# Nanobody variants against an HPt domain-containing protein

The target is an HPt domain-containing protein from Eubacteriales: MDDFERIFEAYGADYQVTLGRFMGNRKMYMKFLGMLFQDENLSKLGDALEQGDMTSAFEAAHTLKGVTGNMGLTPLYDAVCTIVEPLRTGEDREDYTKMYEDVCRQFKRAEKLRADLAEISE

The starting binder is a nanobody, numbered sequentially rather than by an antibody scheme: EVQLVESGGGLVQPGRSLTLSCAASGFVASLIVTGWYRQAPGKQRELVAAIIYKRTFAADSVKGRFTISRDNAKNSIYLQMNSLRPEDTALYYCAATNRTFGATYWGQGTQVTVSS

Predicted complex (target, then binder):
Amino acid sequence: MDDFERIFEAYGADYQVTLGRFMGNRKMYMKFLGMLFQDENLSKLGDALEQGDMTSAFEAAHTLKGVTGNMGLTPLYDAVCTIVEPLRTGEDREDYTKMYEDVCRQFKRAEKLRADLAEISE
Amino acid sequence: EVQLVESGGGLVQPGRSLTLSCAASGFVASLIVTGWYRQAPGKQRELVAAIIYKRTFAADSVKGRFTISRDNAKNSIYLQMNSLRPEDTALYYCAATNRTFGATYWGQGTQVTVSS
């Protein structure tokens, strides 16, 4: 087990399953991982929640669920799934801000993962 | 259960363009990453381009010259190769992975030869 696999697993993700989806190609995985952090859907989710626009919030969260799931980012994926469920029905809740803060926190953790993996891949 | 069939290879002059096609058949709903690899004689097989959902990747050696795209209605992916160079000469493989086991399906390959 080399440093890439060790760091990936320490984050809380399954290396073998995730990298298998990307043909075992770390360069390809890292490129797509970098694109996640250029994605506007996190900010769109936050904006929609602030405006009370539950339809737009669901669309952004549902897209994040798909992307984070494909990238195998289990801790982030789980946080996104938590906020997706009530948004599907447009449920009026007081804890959307707390759920969004959790998603943002997990996004920062995933950003650190990307940076750590990039450092050892140079 | 999934078959990948490449087409569109051939002999072309440097600077010309070529489009490769890959038709997928069988249980294609399980596929998640699809793309193109190439292998020149005596070289390792290398990833050329890949697509997952709406996101694309191209290797640095072909970035700006090759474009991958997908047509879900036809279960096909395409590699548009522009400004071809002799170093692009290789056997080009279509590849795809399934979601569950990460298993990779490979086509038989289509030859691209760039020569003056």

All structures and binding outcomes here are computed by a model, and none is measured.

1. The binder's I52, in CDR2, rests against the target's F22, F32 and N70. Can you say whether I52F raises predicted binding? It does, by a wide margin, and this variant becomes the best design so far. The ring keeps those partners and also reaches target V67 and M71, so it probably fills a largely hydrophobic hollow between helices better than isoleucine can.

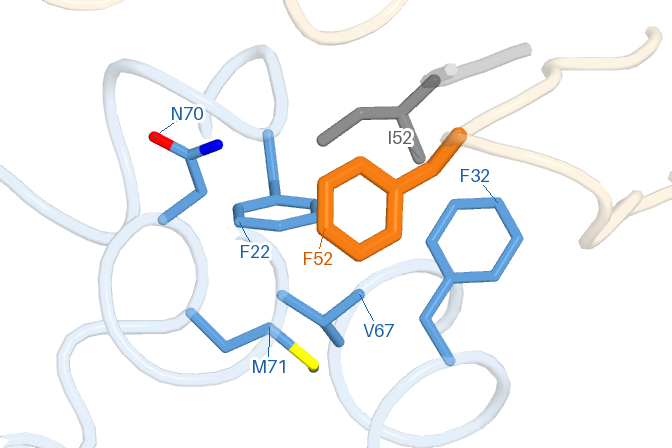
I52F, with the old side chain in gray, the new one in orange, and target F22, F32, V67, N70 and M71 in blue. Only one of the repeated predictions is pictured each time, with dashes for its possible hydrogen bonds; a bond that most other predictions lack is treated as absent in the text.

2. In CDR1, binder V33 sits against target F22, M23 and M28. Is predicted binding gained or reduced with V33E? Sharply reduced, so valine stays. The model cannot place this variant with confidence, which leaves its contacts unknown. A likely cause is the cost of burying a charge among nonpolar side chains.

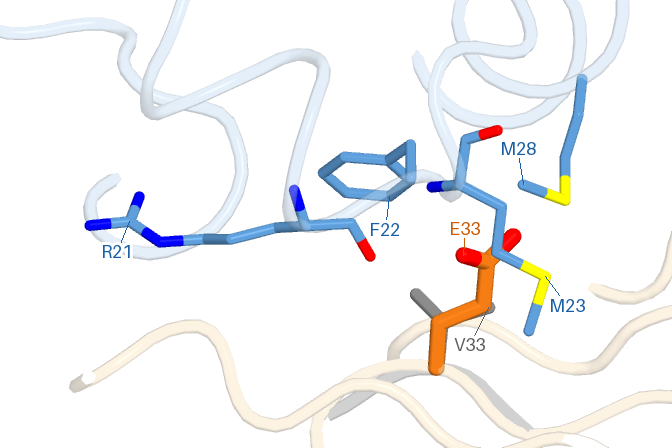
V33E, laid onto the earlier design's pose, with target R21, F22, M23 and M28.

3. Its CDR1 neighbor T34 only grazes target M23. Does T34N make the nanobody bind better? No, predicted binding stays about the same, and the mutation is set aside. Asparagine makes the same faint contact, which suggests that neither polar side chain contributes much.

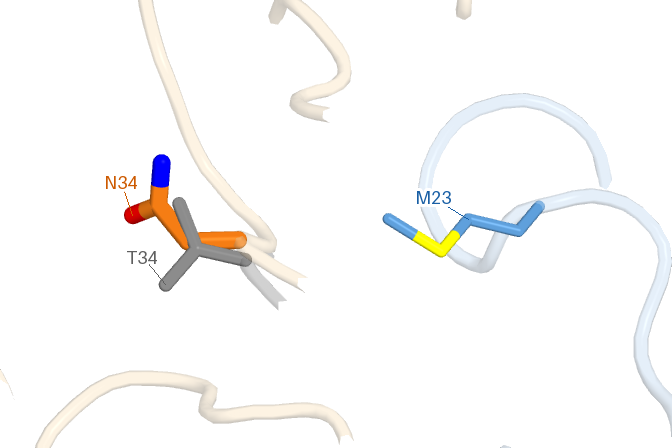
T34N beside target M23.

4. Binder F52 now lies among target F22, F32, V67, N70 and M71. Would you expect F52Y to raise binding? It doesn't; it lowers predicted binding severely, and phenylalanine is retained. Tyrosine forms a hydrogen bond to target N70 but loses V67 and M71, while binder I32 and Y53 also lose contacts. Accommodating the hydroxyl may shift the ring out of its hydrophobic seat.

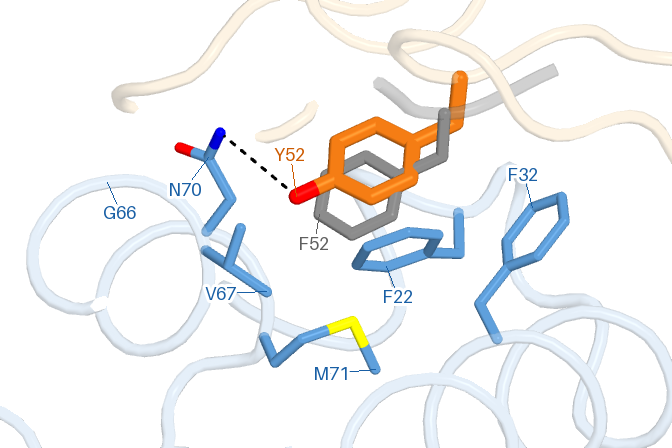
F52Y with target F22, F32, G66, V67, N70 and M71.

5. Binder A58, in CDR2, has no lasting contact with the target. Is binding gained or reduced with A58Y? Neither; the prediction is essentially unchanged, and alanine stays. Tyrosine finds no steady partner either, so the extra bulk presumably lies outside the interface.

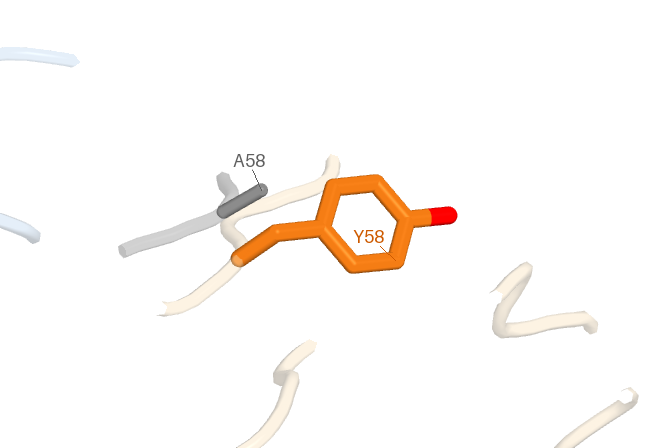
A58Y, with no target residue near enough to draw.

6. Binder I32, in CDR1, leans on target N70. Does I32H make for a better binder? No, it is predicted to bind far worse and is dropped. Histidine touches target R21 and F22 as well as N70, but binder F52 loses target V67 and binder Y53 loses target G66. The polar ring may make room for itself at the expense of CDR2.

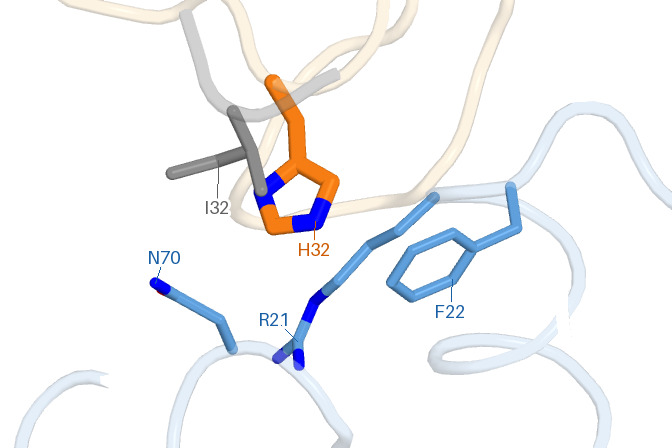
I32H with target R21, F22 and N70.

7. Binder I32 therefore still lies against target N70. Does I32V raise predicted binding? It does, and it joins I52F in the best design so far. Valine touches both R21 and N70 of the target, while binder Y53 gives up a hydrogen bond to N70 and gains contact with target T63. Being one carbon smaller probably lets the loops settle more comfortably.

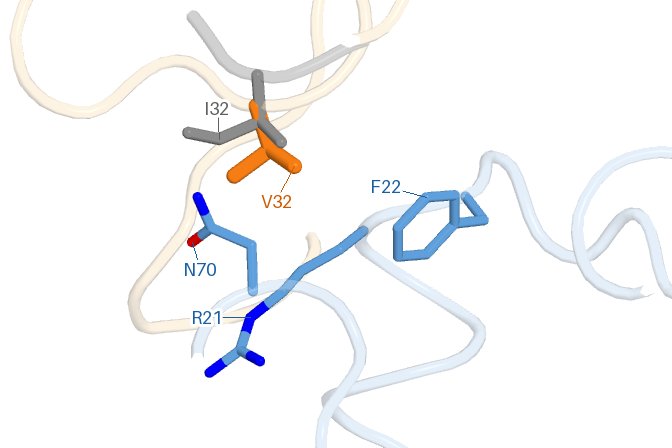
I32V with target R21, F22 and N70.

8. Binder V33 contacts the target's F22, M23 and M28. Is predicted binding gained or reduced with V33M? Reduced, so valine remains. Methionine keeps the same partners, and elsewhere some contacts form while binder Y53 loses target T63. The contacts do not clearly explain the decline, though a long, flexible chain may fit less well than a compact one.

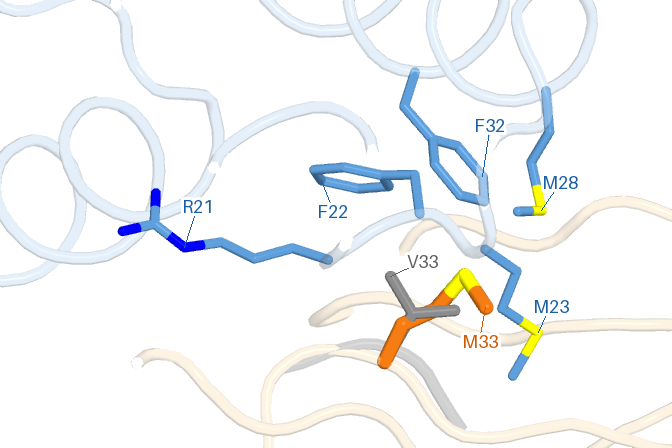
V33M with target R21, F22, M23, M28 and F32.

9. Binder V32 sits against target R21 and N70. Does V32W help the nanobody bind? No, modelled binding is far worse, and valine is kept. Tryptophan merely brushes N70, and despite new contacts elsewhere, binder V33 comes away from target M23 and M28. The indole seems too large to fit without displacing CDR1.

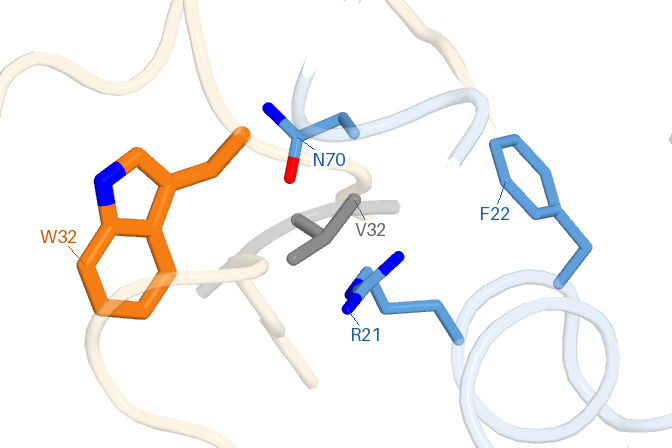
V32W with target R21, F22 and N70.

10. In CDR2, binder F57 lies along a target helix, touching K27, M28, K31 and F32. Would you say F57H raises binding? It doesn't; predicted binding is flat, and phenylalanine stays. Histidine keeps target M28 and F32 but lets go of both lysines, which suggests that covering the hydrophobic pair is the ring's more useful role.

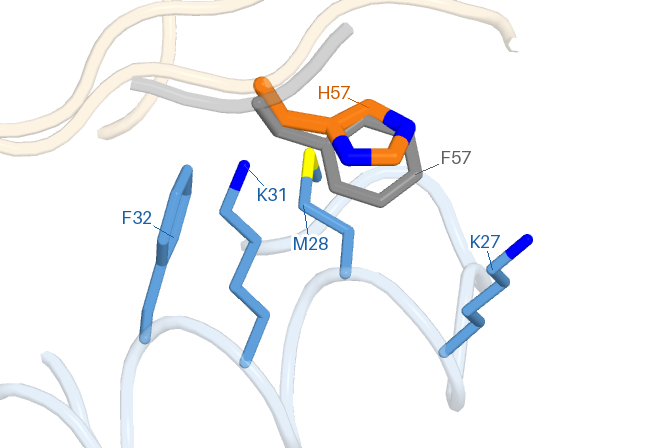
F57H with target K27, M28, K31 and F32.

11. Binder A50, also in CDR2, is just within reach of target M23, M28 and F32. Is predicted binding gained or reduced with A50Y? Greatly reduced, so alanine remains. Tyrosine presses on M28 and F32, but binder R55 loses its salt bridge to target D39, and binder R99 moves near the similarly charged target R21. The ring probably wedges the interface into a less favorable arrangement.

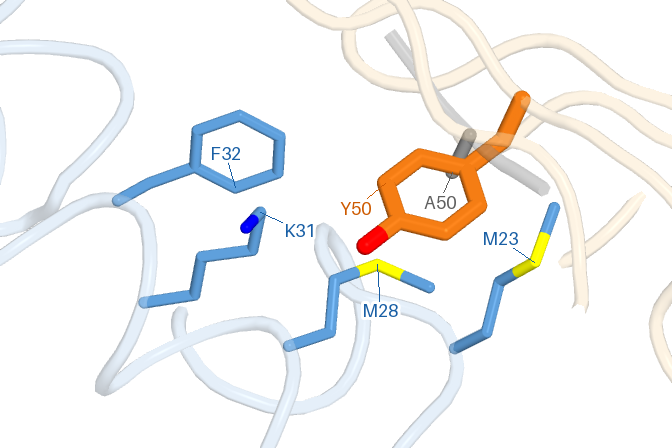
A50Y with target M23, M28, K31 and F32.

12. Consider binder F52 again, with its target partners F22, F32, V67, N70 and M71. Does F52M make the nanobody bind better? No, it is predicted to bind far worse and is not kept. Methionine holds F22, F32 and M71 but misses V67 and N70. Together with isoleucine and tyrosine, this suggests that the site needs a flat, wholly nonpolar ring.

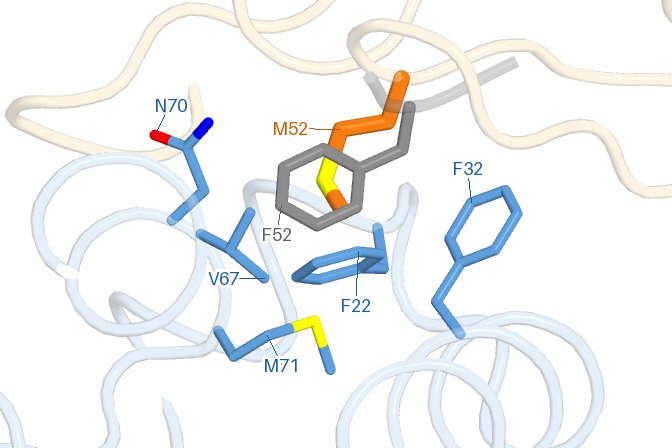
F52M with target F22, F32, V67, N70 and M71.

13. Binder V32 meets the target at R21 and N70. Can you tell whether V32T raises binding? It doesn't; it lowers predicted binding, and valine stays. Threonine keeps R21 but loses N70. Since the two side chains have nearly the same shape, the likely cost is a hydroxyl where a methyl fits better, even beside polar target residues.

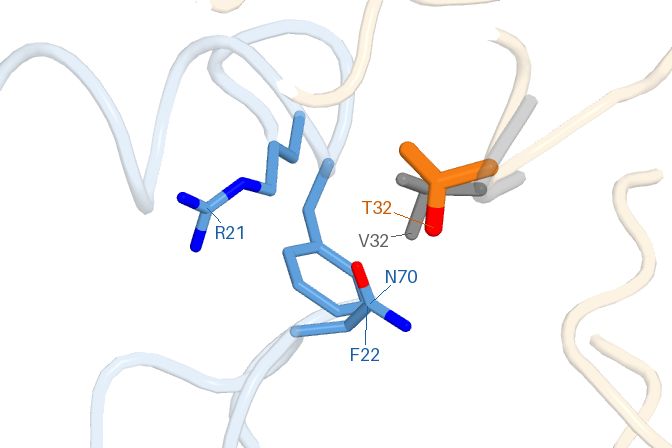
V32T with target R21, F22 and N70.

14. Binder R55, in CDR2, lies across target F32, M35 and V67 and forms a salt bridge with D39. Is binding gained or reduced with R55Q? Neither; the prediction is about the same, and the mutation is not carried forward. Glutamine keeps F32 and M35, while binder Y53 gains hydrogen bonds to target D39 and N41. Either the lost salt bridge is worth little or those bonds may compensate.

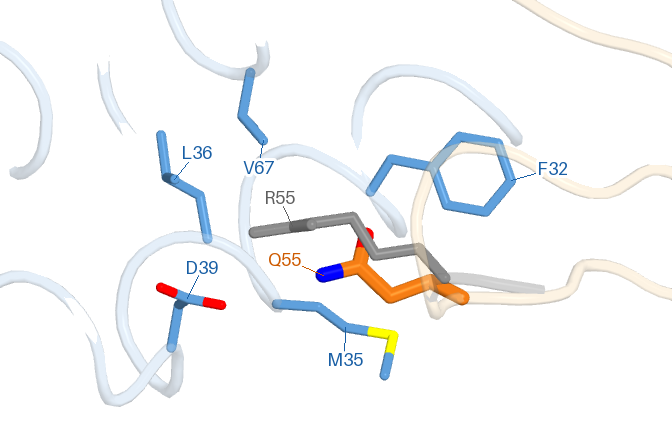
R55Q with target F32, M35, L36, D39 and V67.

15. In CDR3, binder T97 hydrogen-bonds to the backbone of target R21 and nestles against R21 and M23. Does T97Y improve binding? No, computed binding falls steeply, so threonine stays. Tyrosine touches target G20 and R21 but loses both the hydrogen bond and M23. Its hydroxyl probably extends too far to replace that of threonine.

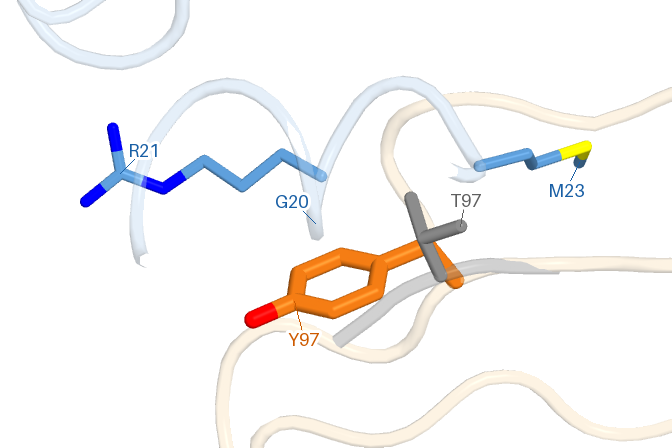
T97Y with target G20, R21 and M23.

16. Binder R55 still pairs with target D39 and touches F32, M35 and V67. Does R55W raise predicted binding? It does, and this variant becomes the best design so far. Tryptophan contacts all of those residues and adds target L36, while binder K54 takes over the salt bridge to D39. Binder Y53 gains the same hydrogen bonds as with R55Q, so the broader hydrophobic contact, perhaps helped by K54, is the likelier explanation.

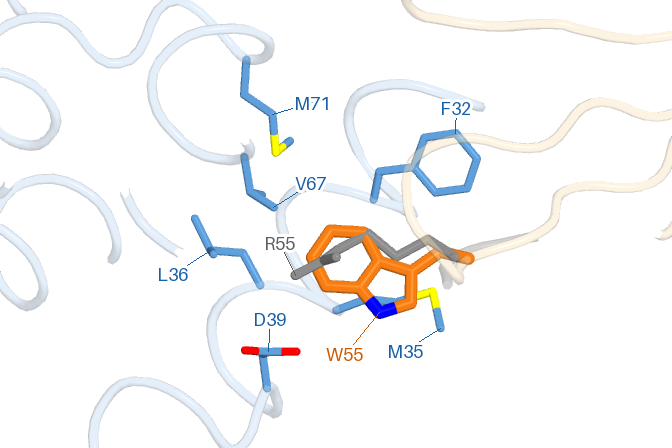
R55W with target F32, M35, L36, D39, V67 and M71.

17. Binder G102, in CDR3, skims target V17, G20 and R21. Is binding gained or reduced with G102A? Neither; predicted binding hardly moves, and glycine stays. Alanine rests against target G20, a contact apparently too small to matter.

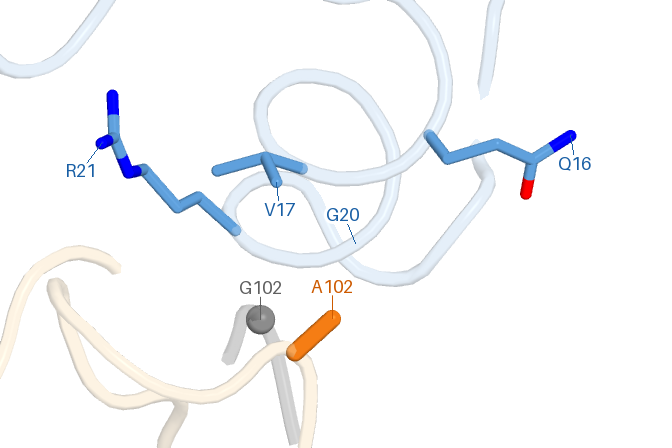
G102A with target Q16, V17, G20 and R21.

The best design overall carries I32V+I52F+R55W, has a confidently modelled interface, and is predicted to bind far better than the start: EVQLVESGGGLVQPGRSLTLSCAASGFVASLVVTGWYRQAPGKQRELVAAIFYKWTFAADSVKGRFTISRDNAKNSIYLQMNSLRPEDTALYYCAATNRTFGATYWGQGTQVTVSS

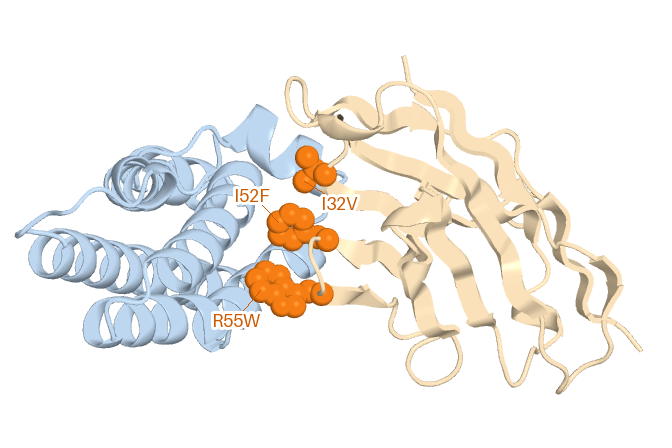
The whole final complex, with the target in pale blue, the binder in pale orange, and the side chains changed by I32V+I52F+R55W as orange spheres.

What, then, does this target want from a binder? The predictions favor aromatic side chains from CDR2 on its hydrophobic helical face. Binder position 52 does best with phenylalanine, set among target F22, F32, V67, N70 and M71, and much worse with isoleucine, methionine or tyrosine. Binder position 55 favors tryptophan across target F32, M35 and L36, with binder Y53 and K54 supplying polar partners for target D39. At binder position 57, phenylalanine and histidine serve about equally.

Around those rings, the predictions favor small side chains on the binder: valine at 32 and 33, alanine at 50, and threonine at 97, where it can bond to the backbone of target R21. They argue against extra bulk at any of these positions, polarity at 32 and a negative charge at 33. The mutations tried at binder positions 34, 58 and 102, which have little or no contact with the target, make little predicted difference.